The target was staphylococcal secretory antigen ssaA2, or possibly one domain of it, and the binder was an 80-residue minibinder.

Target sequence: MSSYGQNFYYYGDCAWYAFERRKELGKSVGNMWGNAHNWADNARSNGYNVNNTPSVGAIVHSYAGTNGAYGMGHVAVVESINPDGSITVSEMGWPTAGFKTIRTISASKVASHNFIH

Starting binder sequence: DTFRRRSYRNPIVLPASDDDAALARARPKIFAQLKSFARDLRREGSSPLRAEFLRGLRGFREFGFVSADDVRRARDVLFQ

This is the structural model for those sequences.
Amino acid sequence: MSSYGQNFYYYGDCAWYAFERRKELGKSVGNMWGNAHNWADNARSNGYNVNNTPSVGAIVHSYAGTNGAYGMGHVAVVESINPDGSITVSEMGWPTAGFKTIRTISASKVASHNFIH
Amino acid sequence: DTFRRRSYRNPIVLPASDDDAALARARPKIFAQLKSFARDLRREGSSPLRAEFLRGLRGFREFGFVSADDVRRARDVLFQ
């Protein structure tokens, strides 16, 4: 496993957690991609595969104001793709900073997200 | 920080927000874990961390993961 660089995001924010979880999974992610809103575009610009289909370990991304995300967007990490088509994700920053949560995104809502592989 | 490490190792499990039956089943477990964090923060938490926890309680209530009474009870634990 190679180094992934330093985590420059603020502890407890969704970006901080997504960086840490990707590191734990051995998957890269930029440490200077800015607000979560910008992550899909910055990932594309850096050669990542970004689409609307989940994979385990992908970053699940919402632009600001989409999928319930706040004005800076939101990122989480796909932990499993469930048999009913829903996904289980892990995150921080929603509903609150500093708490790790695991939640289900219903199958009908999956395709409205970006996934950064 | 003991609180941060415990929170990271013990994530709060949230059901799909559009599944009312799952929310009802999950609420006692969510509340129990929030109460446990409140006890940790009472013992060891800095003022900024306690404030962040209180904001978080309001977030969990706003999205229906806990009741208003749960928020009051967890807040009582934090300050007792």

The site included a helical patch of the target (W16, Y17, E24), a loop containing W94, P95 and F99, and the strand from T101 to T104. The binder's first helix faced the helical patch, the loop after it ran along the strand, and several phenylalanines met the target loop. All structures and effects came from computation, not from experiment.

The first design, F37Y, had a neutral predicted effect on binding. This residue in binder helix 2 lay against target F99 with or without the hydroxyl, although binder Y8 lost touch with target W16. The starting sequence remained the working design.

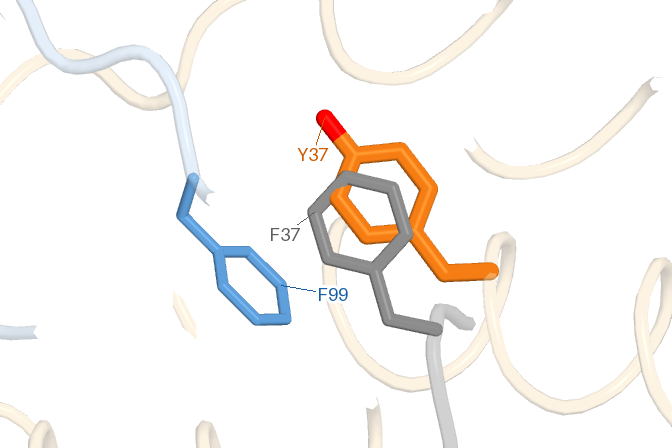
F37Y beside target F99, with the old side chain in gray, the new one in orange and target residues in blue. In every panel, a dashed line is a polar contact in that particular model; a bond that most other predictions lack is treated as absent in the text.

For A16K, predicted affinity was higher than for the working design. Both alanine and lysine only grazed target T104 from this binder loop position, so the contacts did not explain the gain. A16K was carried forward.

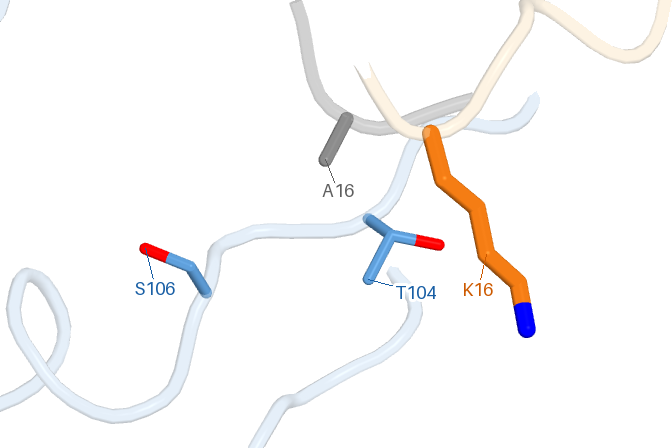
A16K with target T104 and S106.

Judged against the working design, Y8D left predicted binding about the same. In helix 1, the tyrosine had rested on target W16, Y17, E24, M92 and K100 and hydrogen-bonded to E24. Aspartate gave this up and put a negative charge near E24, but formed a salt bridge with K100, while binder R4 moved from target Y11 to W16 and Y17. These new contacts may have offset the losses. Y8 was retained.

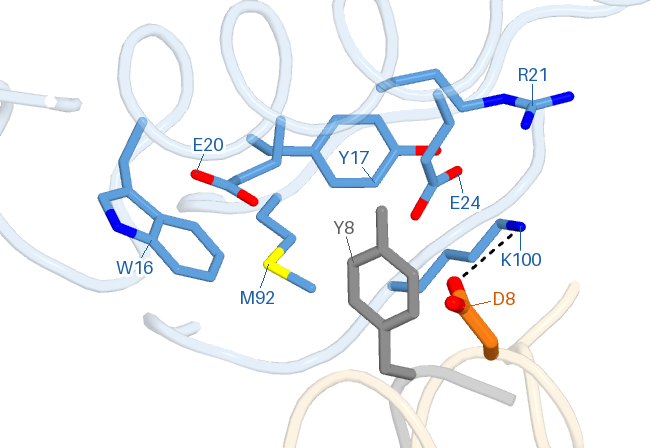
Y8D among target W16, Y17, E20, R21, E24, M92 and K100.

Y8V/L34P/E52I was strongly unfavorable for predicted binding, and the binder could not be placed reliably. Binder Y8 had covered the helical patch, L34 had touched target F99, and E52 had only skimmed target Y11 and G98. Proline could have disrupted helix 2, but no substitution was tested separately.

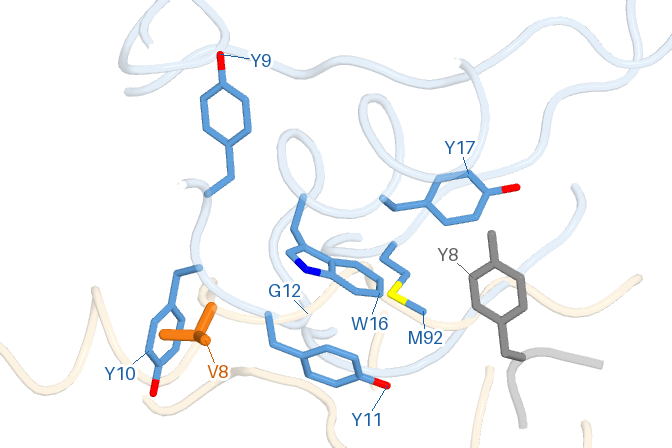
Y8V laid onto the earlier pose, near target Y11, W16, Y17 and M92.

With S7L, modelled affinity rose above that of the working design. Serine in helix 1 had scarcely reached target G98 and K100, whereas leucine settled against F99, probably giving that ring a better nonpolar partner. Binder F3 and I12 lost their contacts with F99, and Y8 gained one with target E20. S7L joined A16K in the working design.

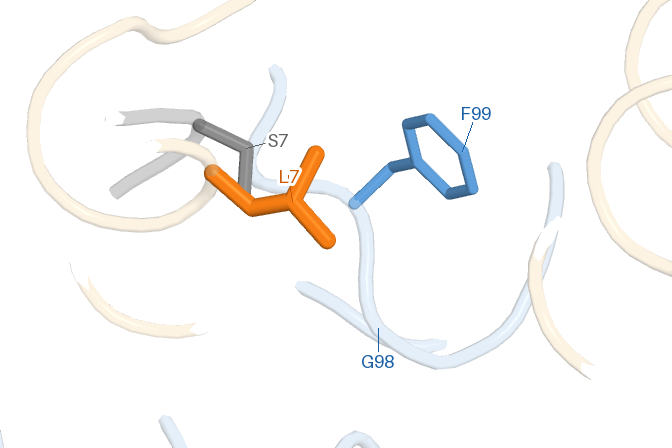
S7L with target G98 and F99.

F63R made little difference to predicted binding. The phenylalanine in helix 3 had lain against target Y70, W94 and P95. Arginine kept the W94 and P95 contacts and hydrogen-bonded to Y70 and the P95 backbone, perhaps an even trade for the aromatic surface. It was not adopted.

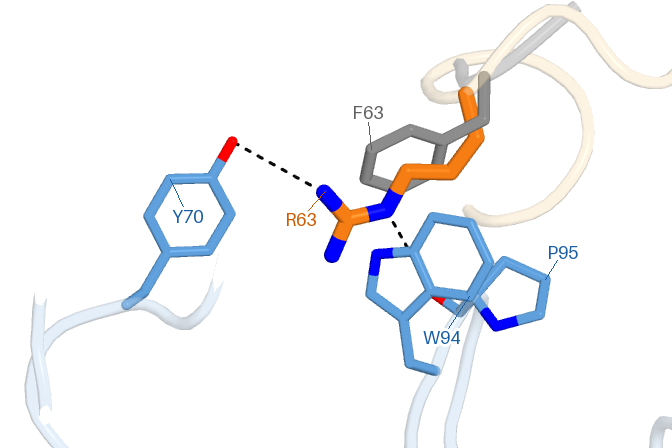
F63R with target Y70, W94 and P95.

The computed effect of R4K was neutral. Lysine leaned on target Y11 as arginine had, preserving a long, positively charged side chain in helix 1. The working design kept R4.

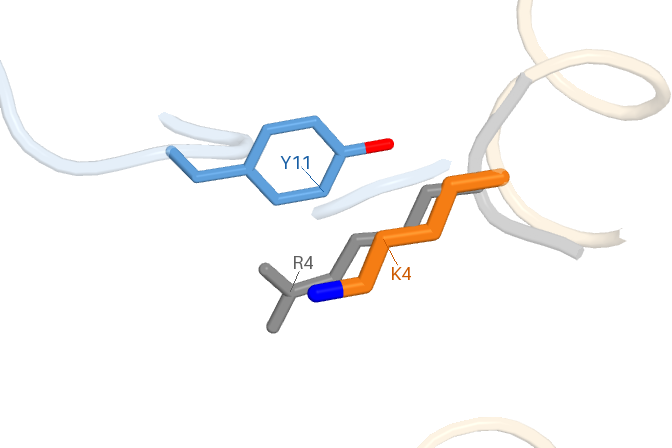
R4K beside target Y11.

For L7Q/I12D/F60V, predicted affinity was far lower, and no dependable binding mode emerged. Binder L7 had touched target F99, I12 had made backbone hydrogen bonds to K100 and I102, and F60 had covered P95, T96, F99 and T101. All three substitutions removed hydrophobic surface, and their shares of the loss could not be separated.

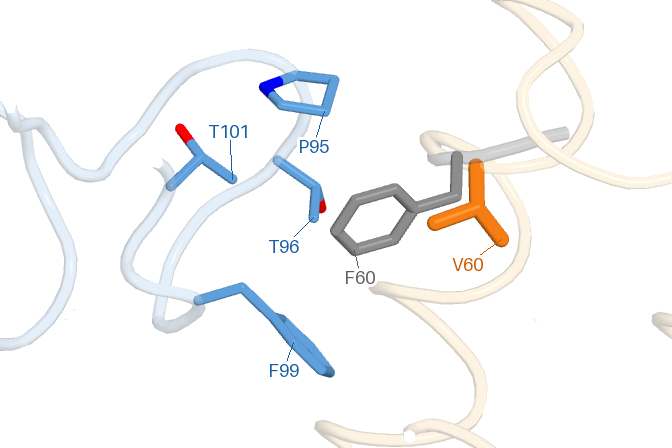
F60V laid onto the earlier pose, with target P95, T96, F99 and T101.

Against the same working design, I12Q alone sharply diminished predicted binding, again leaving the binder's placement uncertain. Glutamine could in principle make the same backbone hydrogen bonds to target K100 and I102, so the side chain evidently mattered. Isoleucine, being β-branched and hydrophobic, may have held the binder loop extended for pairing with the strand. It also touched target F99 in several models.

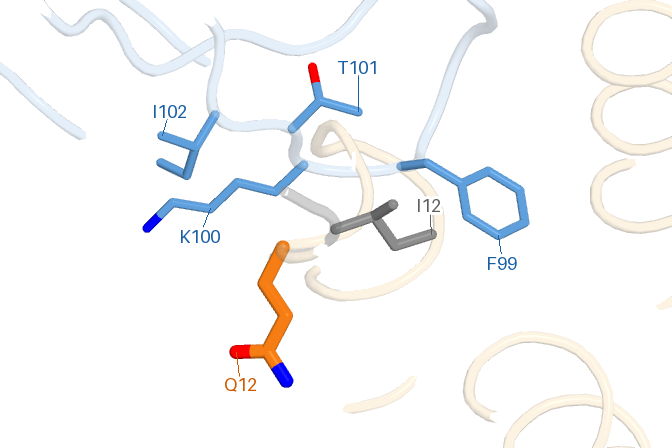
I12Q laid onto the earlier pose, along target F99, K100, T101 and I102.

F65Y was neutral for predicted binding and was not kept. The phenylalanine, in the loop after helix 3, had contacted target W94 and P95. Tyrosine held only P95, with no hydrogen bond from its hydroxyl to the target, and binder L14 lost contact with W94.

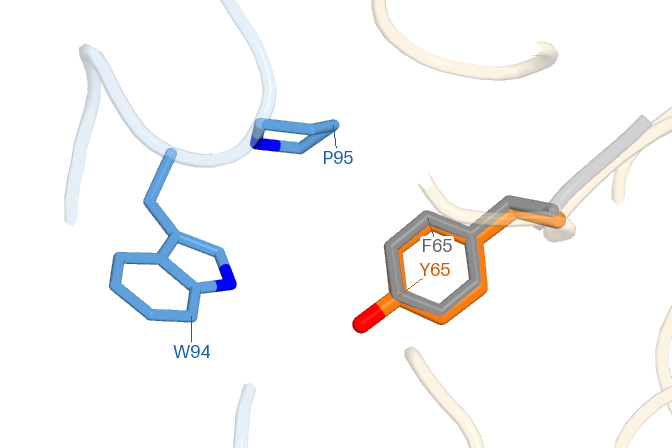
F65Y with target W94 and P95.

For R4D, modelled affinity was lower. Aspartate still touched target Y11, but binder Y8 lost its contact with target E20. That had also happened with the tolerated lysine, so the shorter side chain or reversed charge seemed the likelier cause. R4 stayed.

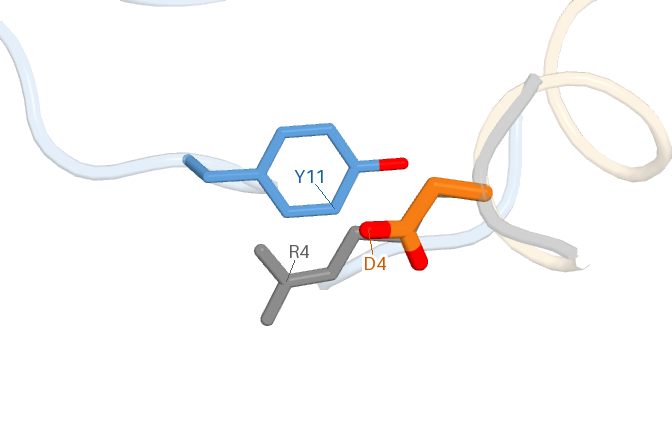
R4D beside target Y11.

Compared with the working design, K16R brought no clear change in predicted binding. Lysine by now rested on target T104. Arginine kept that contact and added a salt bridge to target D84 and a hydrogen bond to S86. Such bonds at the rim of an interface compete with water, which may be why they earned nothing. K16 was retained.

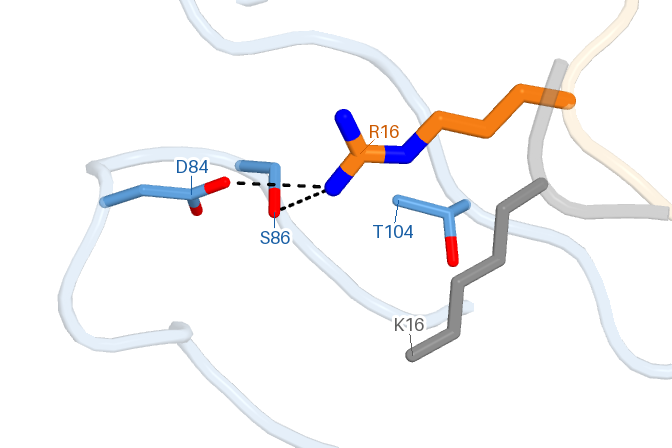
K16R with target D84, S86 and T104.

L7M was unfavorable for computed binding and was dropped. Methionine met target F99 just as leucine had, so the contacts gave little explanation. Its more flexible chain may have made a less settled partner for the ring.

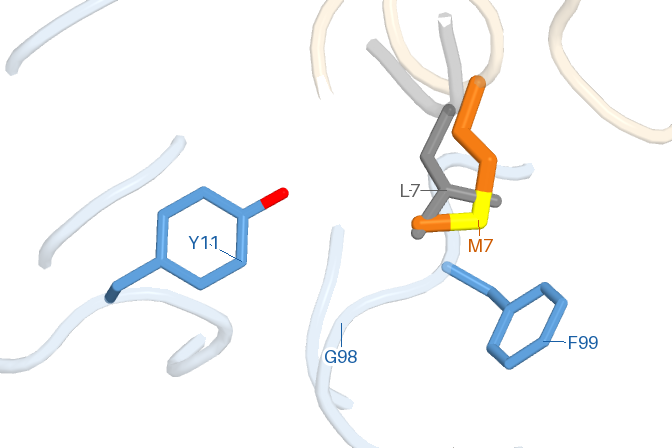
L7M near target Y11, G98 and F99.

With L7Y, predicted affinity was similar to that of the working design. Tyrosine also lay against target F99, while binder K16 lost contact with T104. Position 7 apparently accepted a rigid ring about as well as a branched aliphatic group. Leucine stayed.

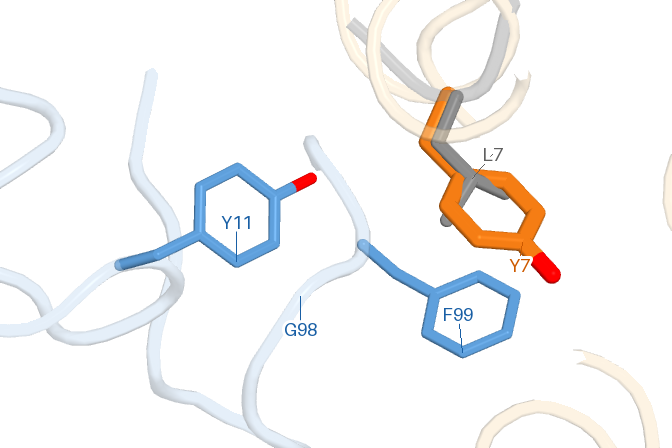
L7Y near target Y11, G98 and F99.

Judged against the working design, F60A greatly weakened predicted binding. The phenylalanine in helix 3 had spanned target P95, T96, F99 and T101, whereas alanine only brushed T96. Binder L14 and F65 also lost contact with target W94. The large ring therefore seemed both to fill this surface and to position its neighbors.

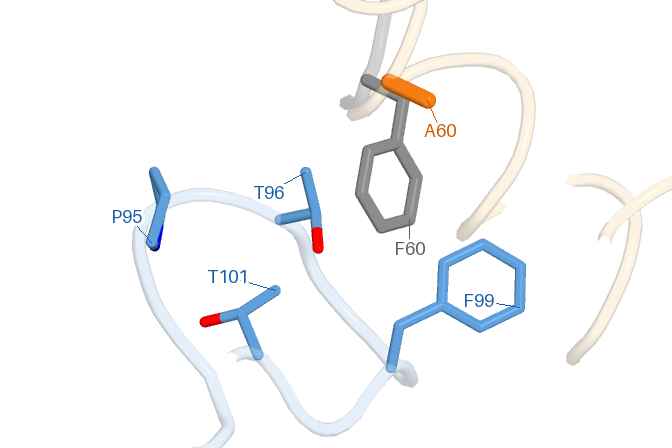
F60A with target P95, T96, F99 and T101.

The predicted effect of R4Q/P11V/L34I was strongly unfavorable. Glutamine still touched target Y11, and valine kept the proline's contacts with K100 and I102. Isoleucine at 34, however, made no lasting contact, and binder L7 shifted from target F99 to Y11. Thinner coverage of F99, a looser loop or the lost charge could each have contributed.

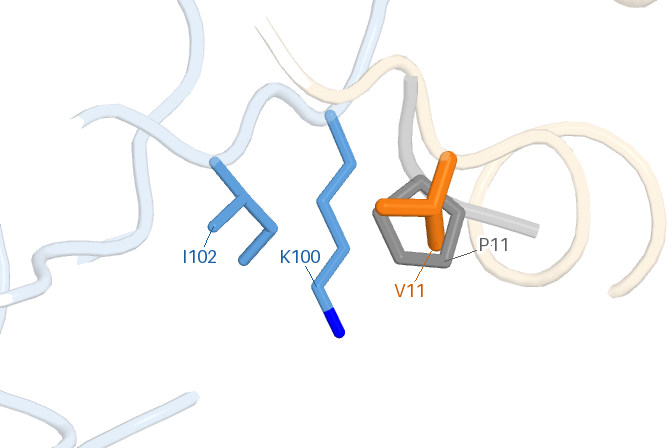
P11V with target K100 and I102.

For L7I/F53V/F65E, modelled affinity was far lower. Isoleucine kept the contact with target F99, but valine at 53 hardly reached that ring, and glutamate at 65 no longer held W94 or P95. Binder L14 also lost W94. Removing two aromatic side chains from a nonpolar surface was a plausible cause, though no substitution was isolated.

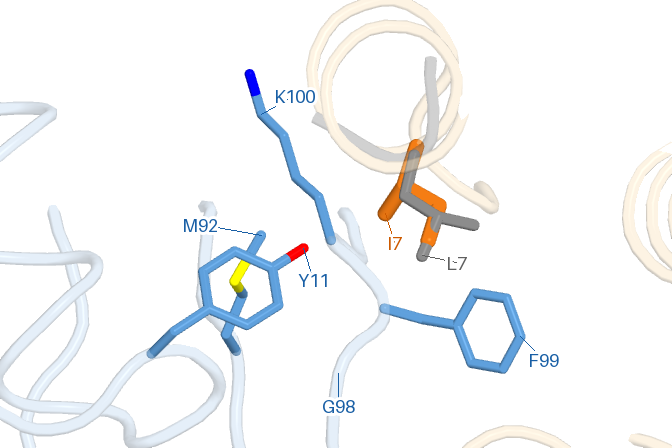
L7I near target Y11, M92, G98, F99 and K100.

Relative to the working design, K16A/F63R/F65Y improved predicted binding. Alanine, restored at 16, touched target T104 as lysine had. Arginine at 63 kept the phenylalanine's contacts with target Y70, W94 and P95 and added hydrogen bonds to Y70 and the G68 backbone. Tyrosine at 65 kept both W94 and P95 and hydrogen-bonded to W94. F63R and F65Y had each been neutral alone, so they may have cooperated, but the contribution of K16A was not separated. This became the working design, with S7L retained.

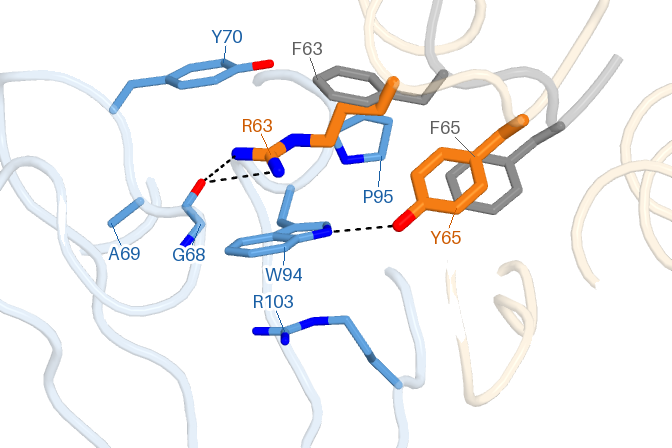
F63R and F65Y with target G68, A69, Y70, W94, P95 and R103.

L14M was unfavorable for predicted binding. Methionine kept the leucine's contacts with target T101 and R103 and its backbone hydrogen bond to I102, and added another to T104. Binder Y65, however, no longer rested on target W94. The unbranched side chain may have supported that neighboring cluster less well, and leucine was kept.

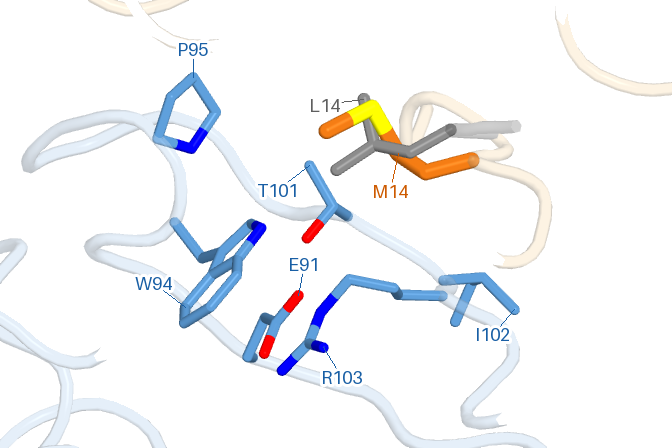
L14M with target E91, W94, P95, T101, I102 and R103.

The best design overall was S7L/F63R/F65Y, which had a confidently modelled interface and far better predicted binding than the starting binder.

Final binder sequence: DTFRRRLYRNPIVLPASDDDAALARARPKIFAQLKSFARDLRREGSSPLRAEFLRGLRGFRERGYVSADDVRRARDVLFQ

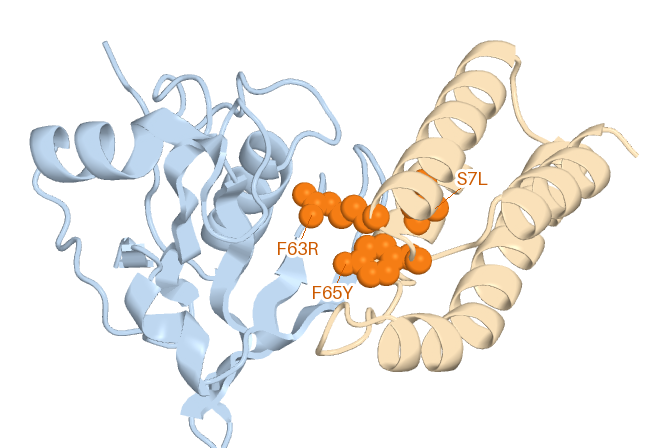
The final complex, with the target in pale blue, the binder in pale orange and side chains that differ from the start as orange spheres.

The predictions favored a binder that paired its backbone with target K100 and I102 and surrounded target F99 with hydrophobic side chains. The clearest requirements were isoleucine over glutamine at binder position 12 and a large ring at 60, covering target P95, T96 and F99. Leucine was preferred to methionine at 7 and 14, with tyrosine also tolerated at 7. Binder P11, L34 and F53 completed this surface, though they were changed only in combinations.

At the edges, the models favored arginine or lysine at binder position 4, beside target Y11, and the best design paired R63 with Y65 to combine packing and hydrogen bonds around target Y70 and W94. Positions 8, 16 and 37 were more forgiving. The changes to avoid were shrinking F60, making I12 polar, placing aspartate at 4 and stripping several hydrophobic contacts at once. An extra hydrogen bond or salt bridge did not by itself ensure better predicted binding.